# Fitting a nanobody to a mixed patch of charge and grease

How do you grip a surface where charged and greasy side chains sit next to each other? Nonpolar groups favor burial, while carboxylates resist leaving water unless offered a partner. Our target, a DUF1636 domain-containing protein from Alphaproteobacteria, poses this problem across a site made of helices and a short loop. Every structure and binding effect here is computed, not measured.

Target sequence: MTTQLTICLTCQKNTGTELYNIMTELGTPDGVKIEGFDCLWSCSSACSVQIKSPGKCGYHLGGFTATEDHAAALIDFAGEYHLSATGEVSFDLWPEAIKGHFMARIPPLK

Starting nanobody, with 113 residues: DVQLVESGGGLVQPGGSLRLSCAASESISSTFIRAWYRQGPGEQRELVAVIYPNDNTKYADSVKGRFTISRDNAKNMVYLLMSNLRPEDTAVYYCNRPSRSPWGQGTQVTVSS

This is the structural model for those sequences.
């Protein structure tokens, strides 16, 4: 089963595309796939990211910049998500750079 | 809760070598990002080396060509091999995952001329 880490590519003057490129260069754990997706702009939530997997609750996160610090934190968080049977990641396992970036839970697909 | 424990520090002469070890208190995936940091006297903590899930590595300019980060998946260990050590490498060395608190106690490396 694959965890999908989706980055909004057009956020904040292509910052999402830059973040995507950094994450791709760094690499991901086995079972985590990075994917880009165009989204309709919301002027307040640059750069947004979704983490989801079939049968699990997902995460919608926002406010990231194209830095190695944010990219590394997102990849690390996605790895924890992948290992979670329910998709829930205990807060004490959250990288500091992820804290405060939570926007919503995504209900699982049936 | 997973704790990361650093070891392998010590006193060494300039030009010498040490290998630092980072052990997890319980099993965690060794394919996660792991990093070594250091903090010298009166200095801020700085990133020294990082190893990513695809085995890509990055190093601070001050240590390139001298330090090597590696991992042993079977032992759930991450290492920092330090060679050609210099007095400016004197610091407490810490192992952590990116963007995480709290820090371990670290391991002291002293390079005495």
């Amino acid at each position: 089963m694959t965890t999908q880490l989706t980055i909004c590519l057009t956020c904040q003057k292509n910052t999402g595309t830059e973040l995507y490129n950094i994450m791709t260069e760094l690499g991901t754990p086995d079972g985590v796939k990075i994917e880009g997706f165009d989204c309709l702009w919301s002027c307040s939530s640059a750069c947004s990211v979704q983490i989801k997997s079939p049968g699990k609750c997902g995460y919608h996160l926002g406010g990231f910049t194209a830095t190695e610090d944010h990219a590394a934190a997102l990849i690390d968080f996605a790895g924890e998500y992948h290992l979670s049977a329910t998709g829930e990641v205990s807060f004490d396992l959250w990288p500091e750079a992820i804290k405060g970036h939570f926007m919503a839970r995504i209900p699982p697909l049936k | 809760d997973v704790q990361l424990v650093e070891s392998g520090g010590g006193l060494v002469q300039p030009g010498g070598s040490l290998r630092l070890s980072c052990a997890a208190s319980e099993s965690i995936s060794s394919t996660f990002i792991r990093a070594w940091y250091r903090q010298g006297p009166g200095e801020q903590r700085e990133l020294v080396a990082v190893i990513y899930p695809n085995d890509n590595t990055k190093y601070a300019d001050s240590v390139k060509g001298r330090f090597t980060i590696s991992r042993d998946n079977a032992k759930n260990m991450v290492y920092l091999l330090m060679s050609n050590l210099r007095p400016e490498d004197t610091a407490v060395y810490y192992c952590n995952r990116p963007s995480r608190s709290p820090w371990g106690q670290g391991t002291q490396v002293t390079v005495s001329s």

Numbering runs sequentially along each chain, without an antibody numbering scheme. Each variant makes substitutions in the best design so far and is compared with it.

## Y52W

The binder's Tyr52, in CDR2, rests against the target's Leu26. Could Y52W boost binding?

No, it is predicted to reduce binding, and Tyr52 stays. The variant has no reliable docked position, so its contacts are unknown. Tryptophan's double ring may be too bulky here.

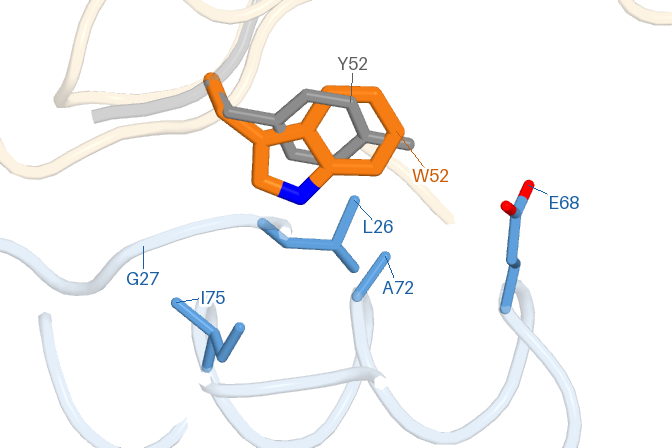
Y52W near the target's Leu26, Ala72 and Ile75, with the old side chain gray, the new one orange and target residues blue. The close-ups each come from a single predicted structure, whose polar contacts are dashed; the text follows the consensus of the predictions, so the two can differ.

## S30H, T31I and N54G

In CDR1, Ser30 and Thr31 make no lasting target contact. In CDR2, Asn54 hydrogen-bonds to the target's Leu26 backbone and touches Gly27. What would you anticipate from S30H, T31I and N54G together?

A predicted improvement, and all three carry forward. Ile31 meets the target's Pro29 and Leu83, His30 finds no steady partner, and Gly54 only grazes Leu26 and Gly27. The binder's Arg100 gains a salt bridge to the target's Glu80, while its Phe32 leaves Pro29. Isoleucine's new nonpolar contact could outweigh the lost hydrogen bond, but no substitution is tested alone.

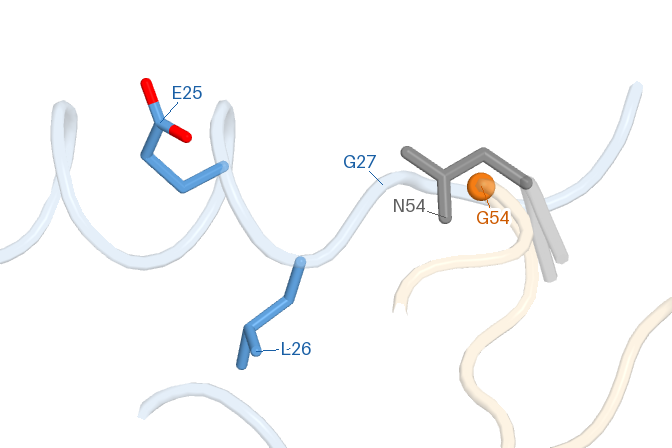
N54G beside the target's Glu25, Leu26 and Gly27.

## G54L

The binder's Gly54 sits at the fringe of the target's Leu26 and Gly27. Will G54L let it engage more strongly?

No, less strongly, by prediction, so glycine remains. The modelled complex becomes uncertain. Leucine may crowd the target's loop, or CDR2 may benefit from backbone angles that come easily to glycine.

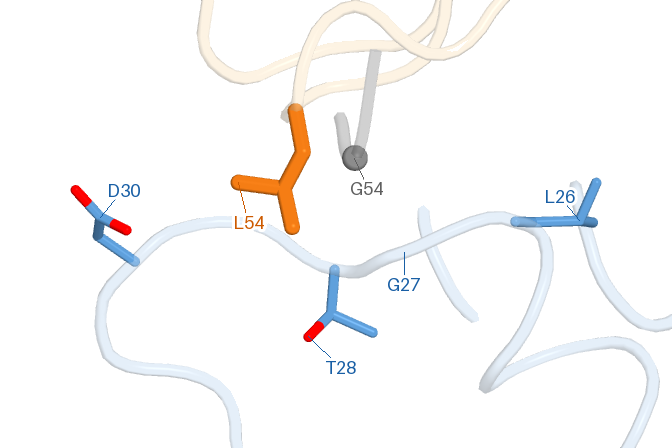
G54L beside the target's Leu26, Gly27, Thr28 and Asp30.

## F32N

Phe32, in CDR1, lies against Gly79, Glu80 and Leu83 on a target helix. Is F32N harmful or helpful to the complex?

Very harmful, the prediction says, and no convincing arrangement emerges. Phe32 is kept. The target's Gly79 has no side chain, which probably leaves a shallow shelf that a broad ring covers far better than a small polar amide.

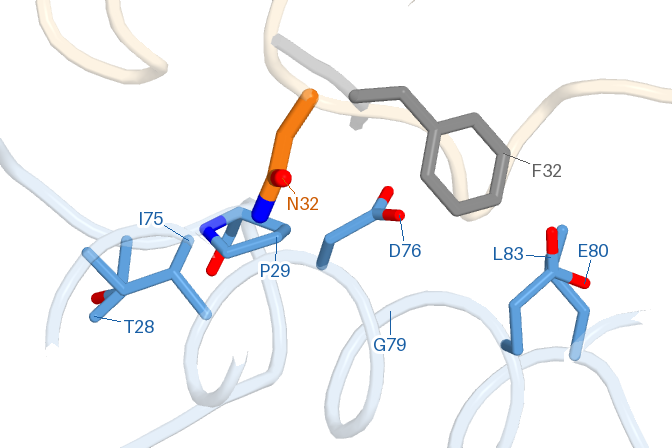
F32N, laid onto the earlier design's pose, near the target's Gly79, Glu80 and Leu83.

## R97Y

Arg97, in CDR3, forms salt bridges with the target's Asp76 and Glu80. Is R97Y a gain or a loss?

Seemingly a large loss in predicted binding, so arginine stays. The variant cannot be placed with confidence. Tyrosine can donate a hydrogen bond, but it brings no positive charge to balance these carboxylates.

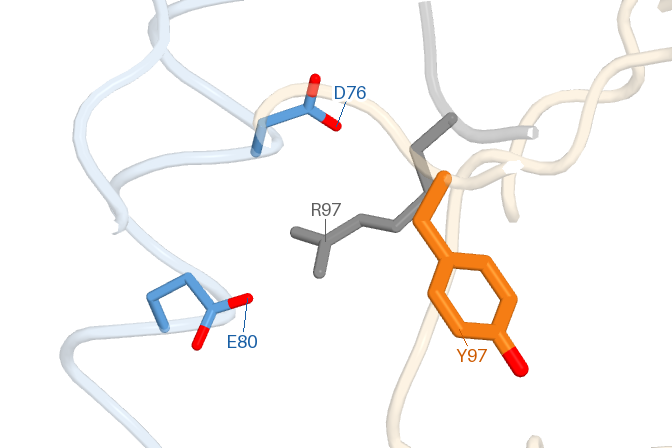
R97Y near the target's Asp76 and Glu80.

## F32L

Back at the binder's Phe32, which covers the target's Gly79, Glu80 and Leu83, is binding worse or better with F32L?

Far worse, as computed, with no dependable binding geometry. Phe32 stays again. Being hydrophobic is apparently insufficient, since branched leucine lacks the ring's reach and flat face.

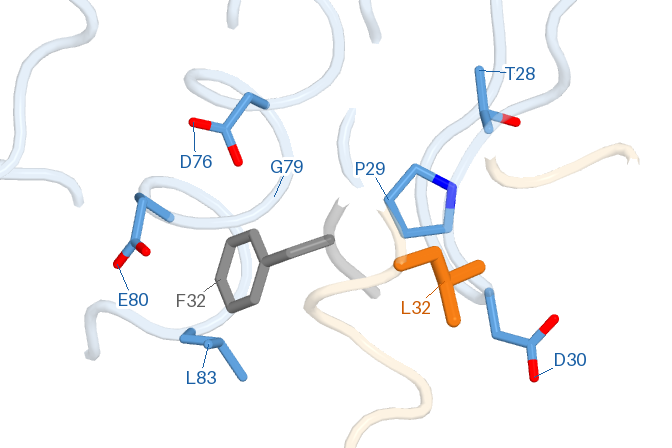
F32L near the target's Gly79, Glu80 and Leu83.

## P53M

Pro53, in CDR2, now nestles against the target's Thr28, Pro29 and Ile75. Could P53M boost binding?

No, binding is expected to fall sharply, and proline is retained. Where this variant would sit is unresolved. Proline is compact and restrains the backbone, so long, flexible methionine may sacrifice both fit and loop shape.

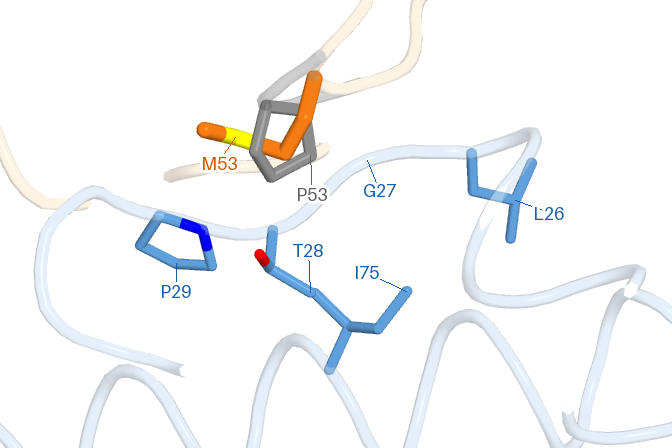
P53M near the target's Thr28, Pro29 and Ile75.

## Y52R

The binder's Tyr52 still leans on the target's Leu26. If you tried Y52R, what would you anticipate?

A steep predicted decline, with no trustworthy model of the complex. Tyr52 stays. Although the site is acidic overall, this corner is nonpolar and probably suits a ring better than a charge.

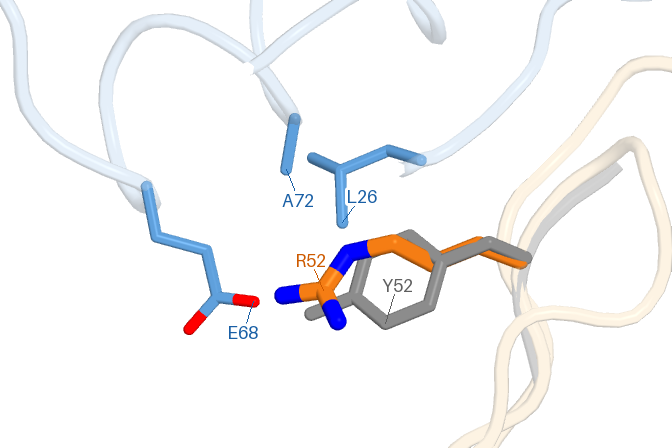
Y52R, laid onto the earlier design's pose, near the target's Leu26, Glu68 and Ala72.

## R97F

The binder's Arg97 pairs with the target's Asp76 and Glu80. Will R97F let it engage more strongly?

No, much less strongly in the calculation, which settles on no clear docking. Arg97 is kept. As with tyrosine, the likely trouble is a neutral ring facing acids that have lost a partner.

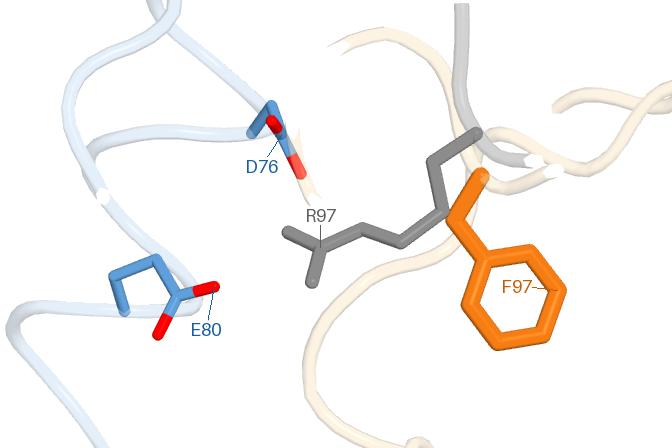
R97F, laid onto the earlier design's pose, near the target's Asp76 and Glu80.

## F32H

The binder's Phe32 spans the target's Gly79, Glu80 and Leu83. Is F32H, which supplies a different ring, harmful or helpful?

It is predicted to be very harmful, leaving the binder's placement in doubt, so Phe32 remains. Histidine is flat but smaller and more polar, suggesting that this shelf needs a sizeable nonpolar face.

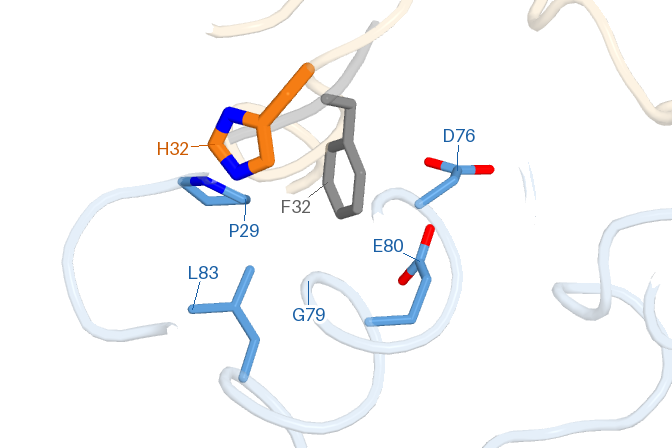
F32H near the target's Gly79, Glu80 and Leu83.

## I33R

Ile33, in CDR1, touches the target's Ala72. Would you call I33R a gain or a loss?

Seemingly a gain in predicted binding, and it joins the best design so far. Arg33 keeps the Ala72 contact and adds a salt bridge to the target's Asp76. The binder's Arg97 and Arg100 give up their bridges to that acid, its Lys58 stops nestling against the target's Glu68, and its Tyr52 reaches Ala72. Arginine plausibly suits this boundary because it has a hydrocarbon stem and a charged tip.

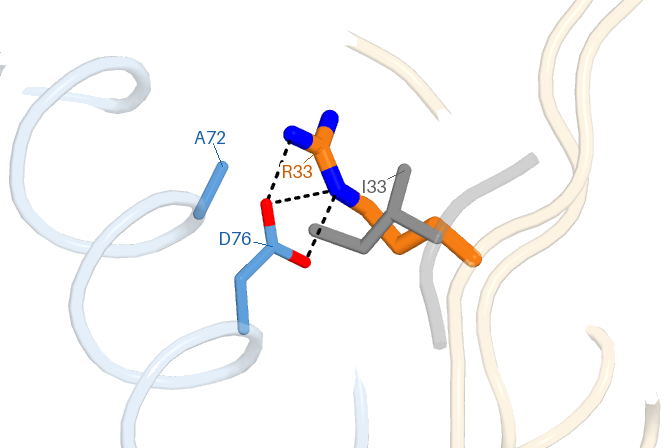
I33R beside the target's Ala72 and Asp76.

## N56T

Asn56, in CDR2, hydrogen-bonds to the backbone of the target's Glu25. Is binding worse or better with N56T?

Better, as modelled, and the substitution is adopted. Thr56 hydrogen-bonds to the backbone of both Glu25 and Leu26, and also rests against Leu26. Threonine's hydroxyl and methyl groups probably match this pairing of exposed backbone and greasy side chain.

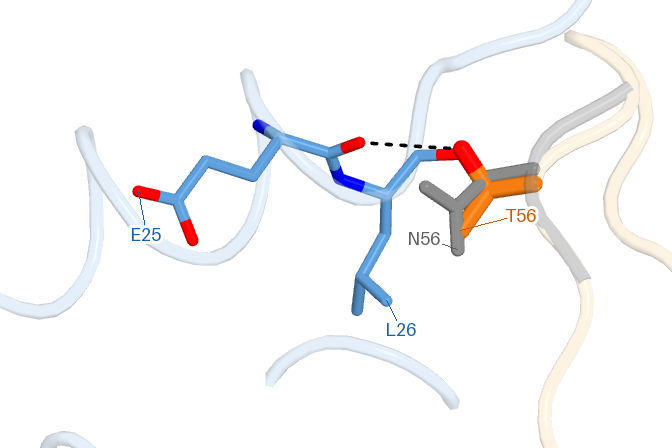
N56T beside the target's Glu25 and Leu26.

## R34M, D55G and S99G

Arg34 in CDR1 and Asp55 in CDR2 have no regular target partners, while Ser99 in CDR3 touches the target's Pro95. Could R34M, D55G and S99G together boost binding?

Yes, the prediction improves, and all three are kept. None of the new residues holds a steady target contact, and the binder's Ile31 loses the target's Pro29, so contacts do not explain the gain. Altered loop shape or the removal of Asp55's charge near an acidic surface might contribute.

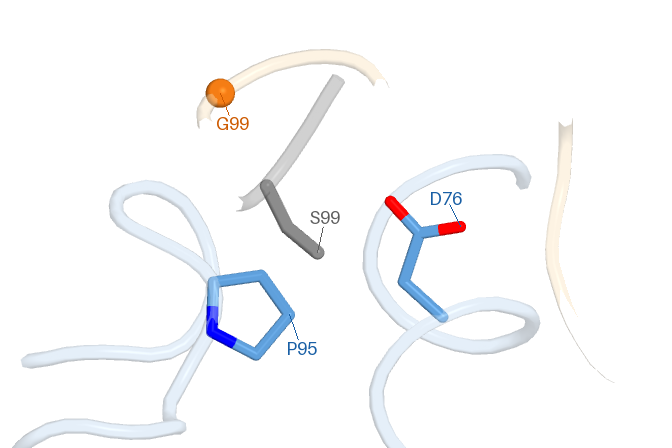
S99G with the target's Asp76 and Pro95.

## H30S, R33P and Y52F

The binder's His30 skims the target's Pro29 and Asp30. Its Arg33 touches Ala72 and pairs with Asp76, and its Tyr52 now contacts Leu26, Ala72 and Ile75. What would you anticipate from H30S, R33P and Y52F?

A decline in computed binding, so none is adopted. Ser30 brushes Pro29, Phe52 keeps tyrosine's contacts, and Pro33 lies against Ile75 and Asp76. The binder's Phe32 also meets Asp76, while its Arg97 and Arg100 resume bridging that acid, with Arg100 releasing Glu80. Losing Arg33's salt bridge is a plausible cost, though the three effects cannot be separated.

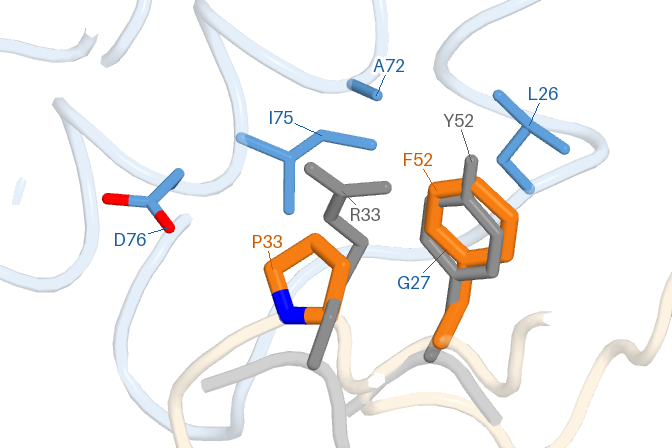
Y52F and R33P near the target's Leu26, Ala72, Ile75 and Asp76.

## R97Q

In the best design so far, the binder's Arg97 bridges only to the target's Glu80. Will R97Q let it engage more strongly?

No, predicted binding weakens, and Arg97 stays. Gln97 makes no persistent target contact. Glutamine is polar but shorter and neutral, so this result, like those with aromatic rings, points to a need for positive charge.

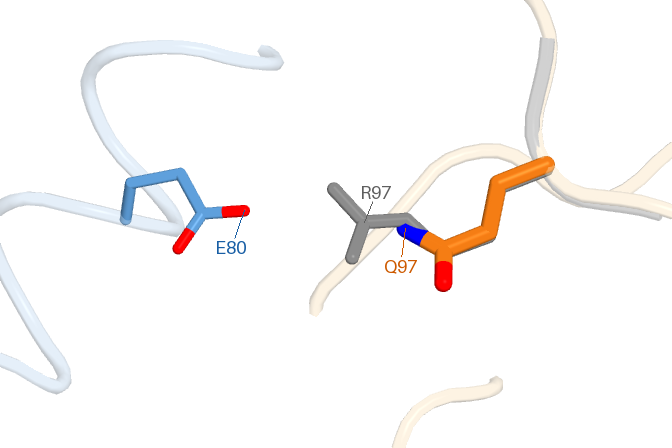
R97Q near the target's Glu80.

## R33N, P53T and G54T

The binder's Arg33 engages the target's Ala72 and Asp76, its Pro53 meets Pro29 and Ile75, and its Gly54 lightly brushes Gly27 and Thr28. Are R33N, P53T and G54T together harmful or helpful?

Very harmful in the model, and all are discarded. Asn33 hardly reaches Ala72 and Asp76, and Thr53 only skims Pro29, although Thr54 hydrogen-bonds to the Leu26 backbone and touches Gly27.

The whole binder shifts. Its Ile31 leaves the target's Gly79 and Leu83, its Phe32 trades Gly79 for Pro29 and Ala72, and its His30 meets Leu83. The new contacts apparently cannot repay the lost salt bridge and packing, but no single substitution can be blamed.

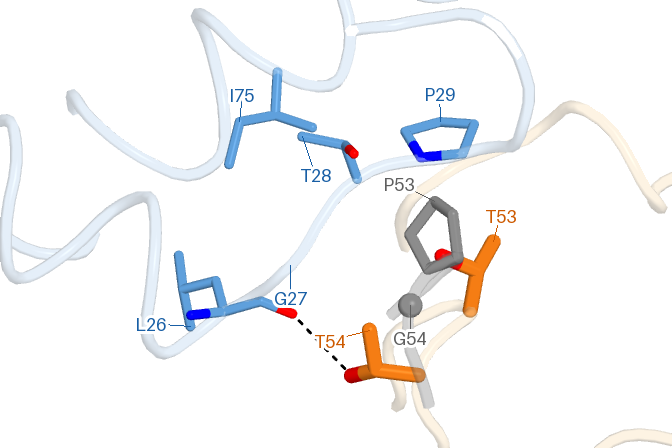
P53T and G54T near the target's Leu26, Gly27, Pro29 and Ile75.

## F32W

The binder's Phe32 continues to cover the target's Gly79, Glu80 and Leu83. Is F32W a gain or a loss?

Seemingly a loss, though a milder predicted one than with smaller residues, and Phe32 stays. Trp32 hydrogen-bonds to Glu80 and touches Leu83 but loses Gly79. The larger ring probably preserves some nonpolar coverage while fitting the shelf less closely.

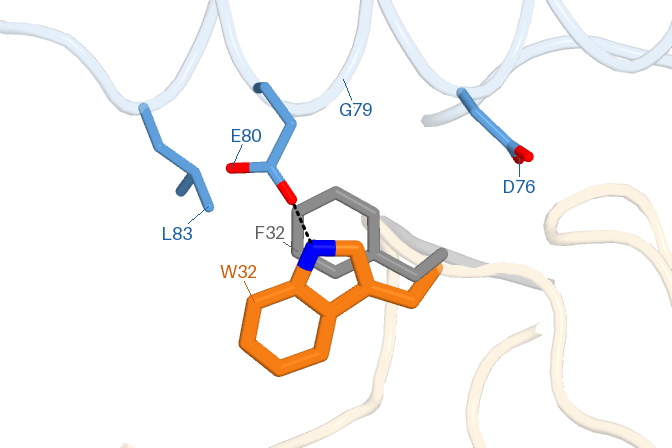
F32W near the target's Gly79, Glu80 and Leu83.

## F32L, Y52M and T56Q

The binder's Phe32 sits on the target's Gly79, Glu80 and Leu83, its Tyr52 on Leu26, Ala72 and Ile75, and its Thr56 against Leu26 and the Glu25–Leu26 backbone. Is binding worse or better with F32L, Y52M and T56Q?

Far worse, by prediction, with no credible bound structure, so none is kept. F32L alone was very damaging in an earlier design and may be enough to explain this, leaving the other two effects unknown.

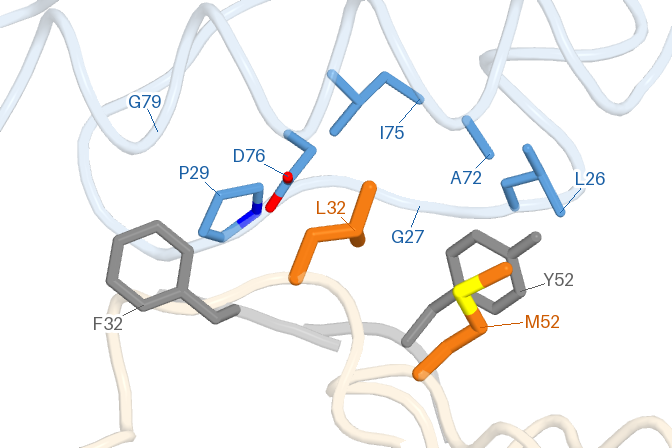
F32L and Y52M near the target's Leu26, Ala72, Ile75 and Gly79.

## What this target wants

The best design overall carries S30H, T31I, I33R, R34M, N54G, D55G, N56T and S99G. Its predicted binding is far better than the starting nanobody's, and its interface is modelled with confidence.

Final sequence: DVQLVESGGGLVQPGGSLRLSCAASESISHIFRMAWYRQGPGEQRELVAVIYPGGTTKYADSVKGRFTISRDNAKNMVYLLMSNLRPEDTAVYYCNRPGRSPWGQGTQVTVSS

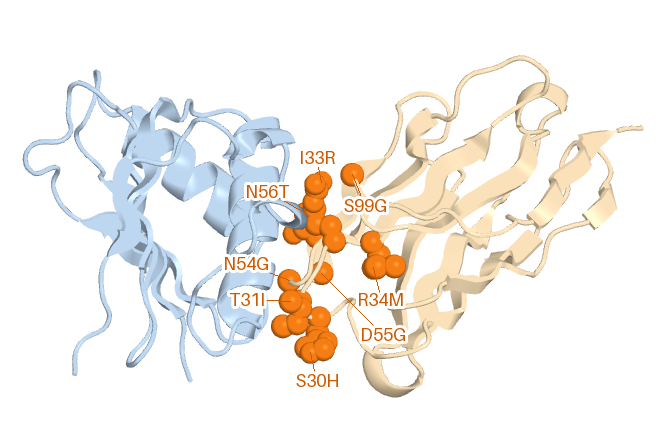
The final complex, with the target pale blue, the binder pale orange and side chains that differ from the start as orange spheres.

The predictions favor compact nonpolar groups on the target's greasy patches. The binder's Phe32 covers the shelf at Gly79 and Leu83 better than any replacement tried, with Ile31 alongside. Its Tyr52 spans Leu26, Ala72 and Ile75, and its Pro53 fits against Pro29 and Ile75. At the polar edge, the binder's Thr56 combines backbone hydrogen bonds with contact to the target's Leu26.

They also favor positive charges placed directly opposite acids: the binder's Arg33 at the target's Asp76, and Arg97 at Glu80. The binder's Arg100 also pairs with Glu80 and holds Leu93, and its Lys58 pairs with Glu68, though neither was varied.

The predictions argue against smaller or larger side chains at binder position 32, tryptophan or arginine at 52, replacing proline at 53, bulk at 54 and neutral residues at 97.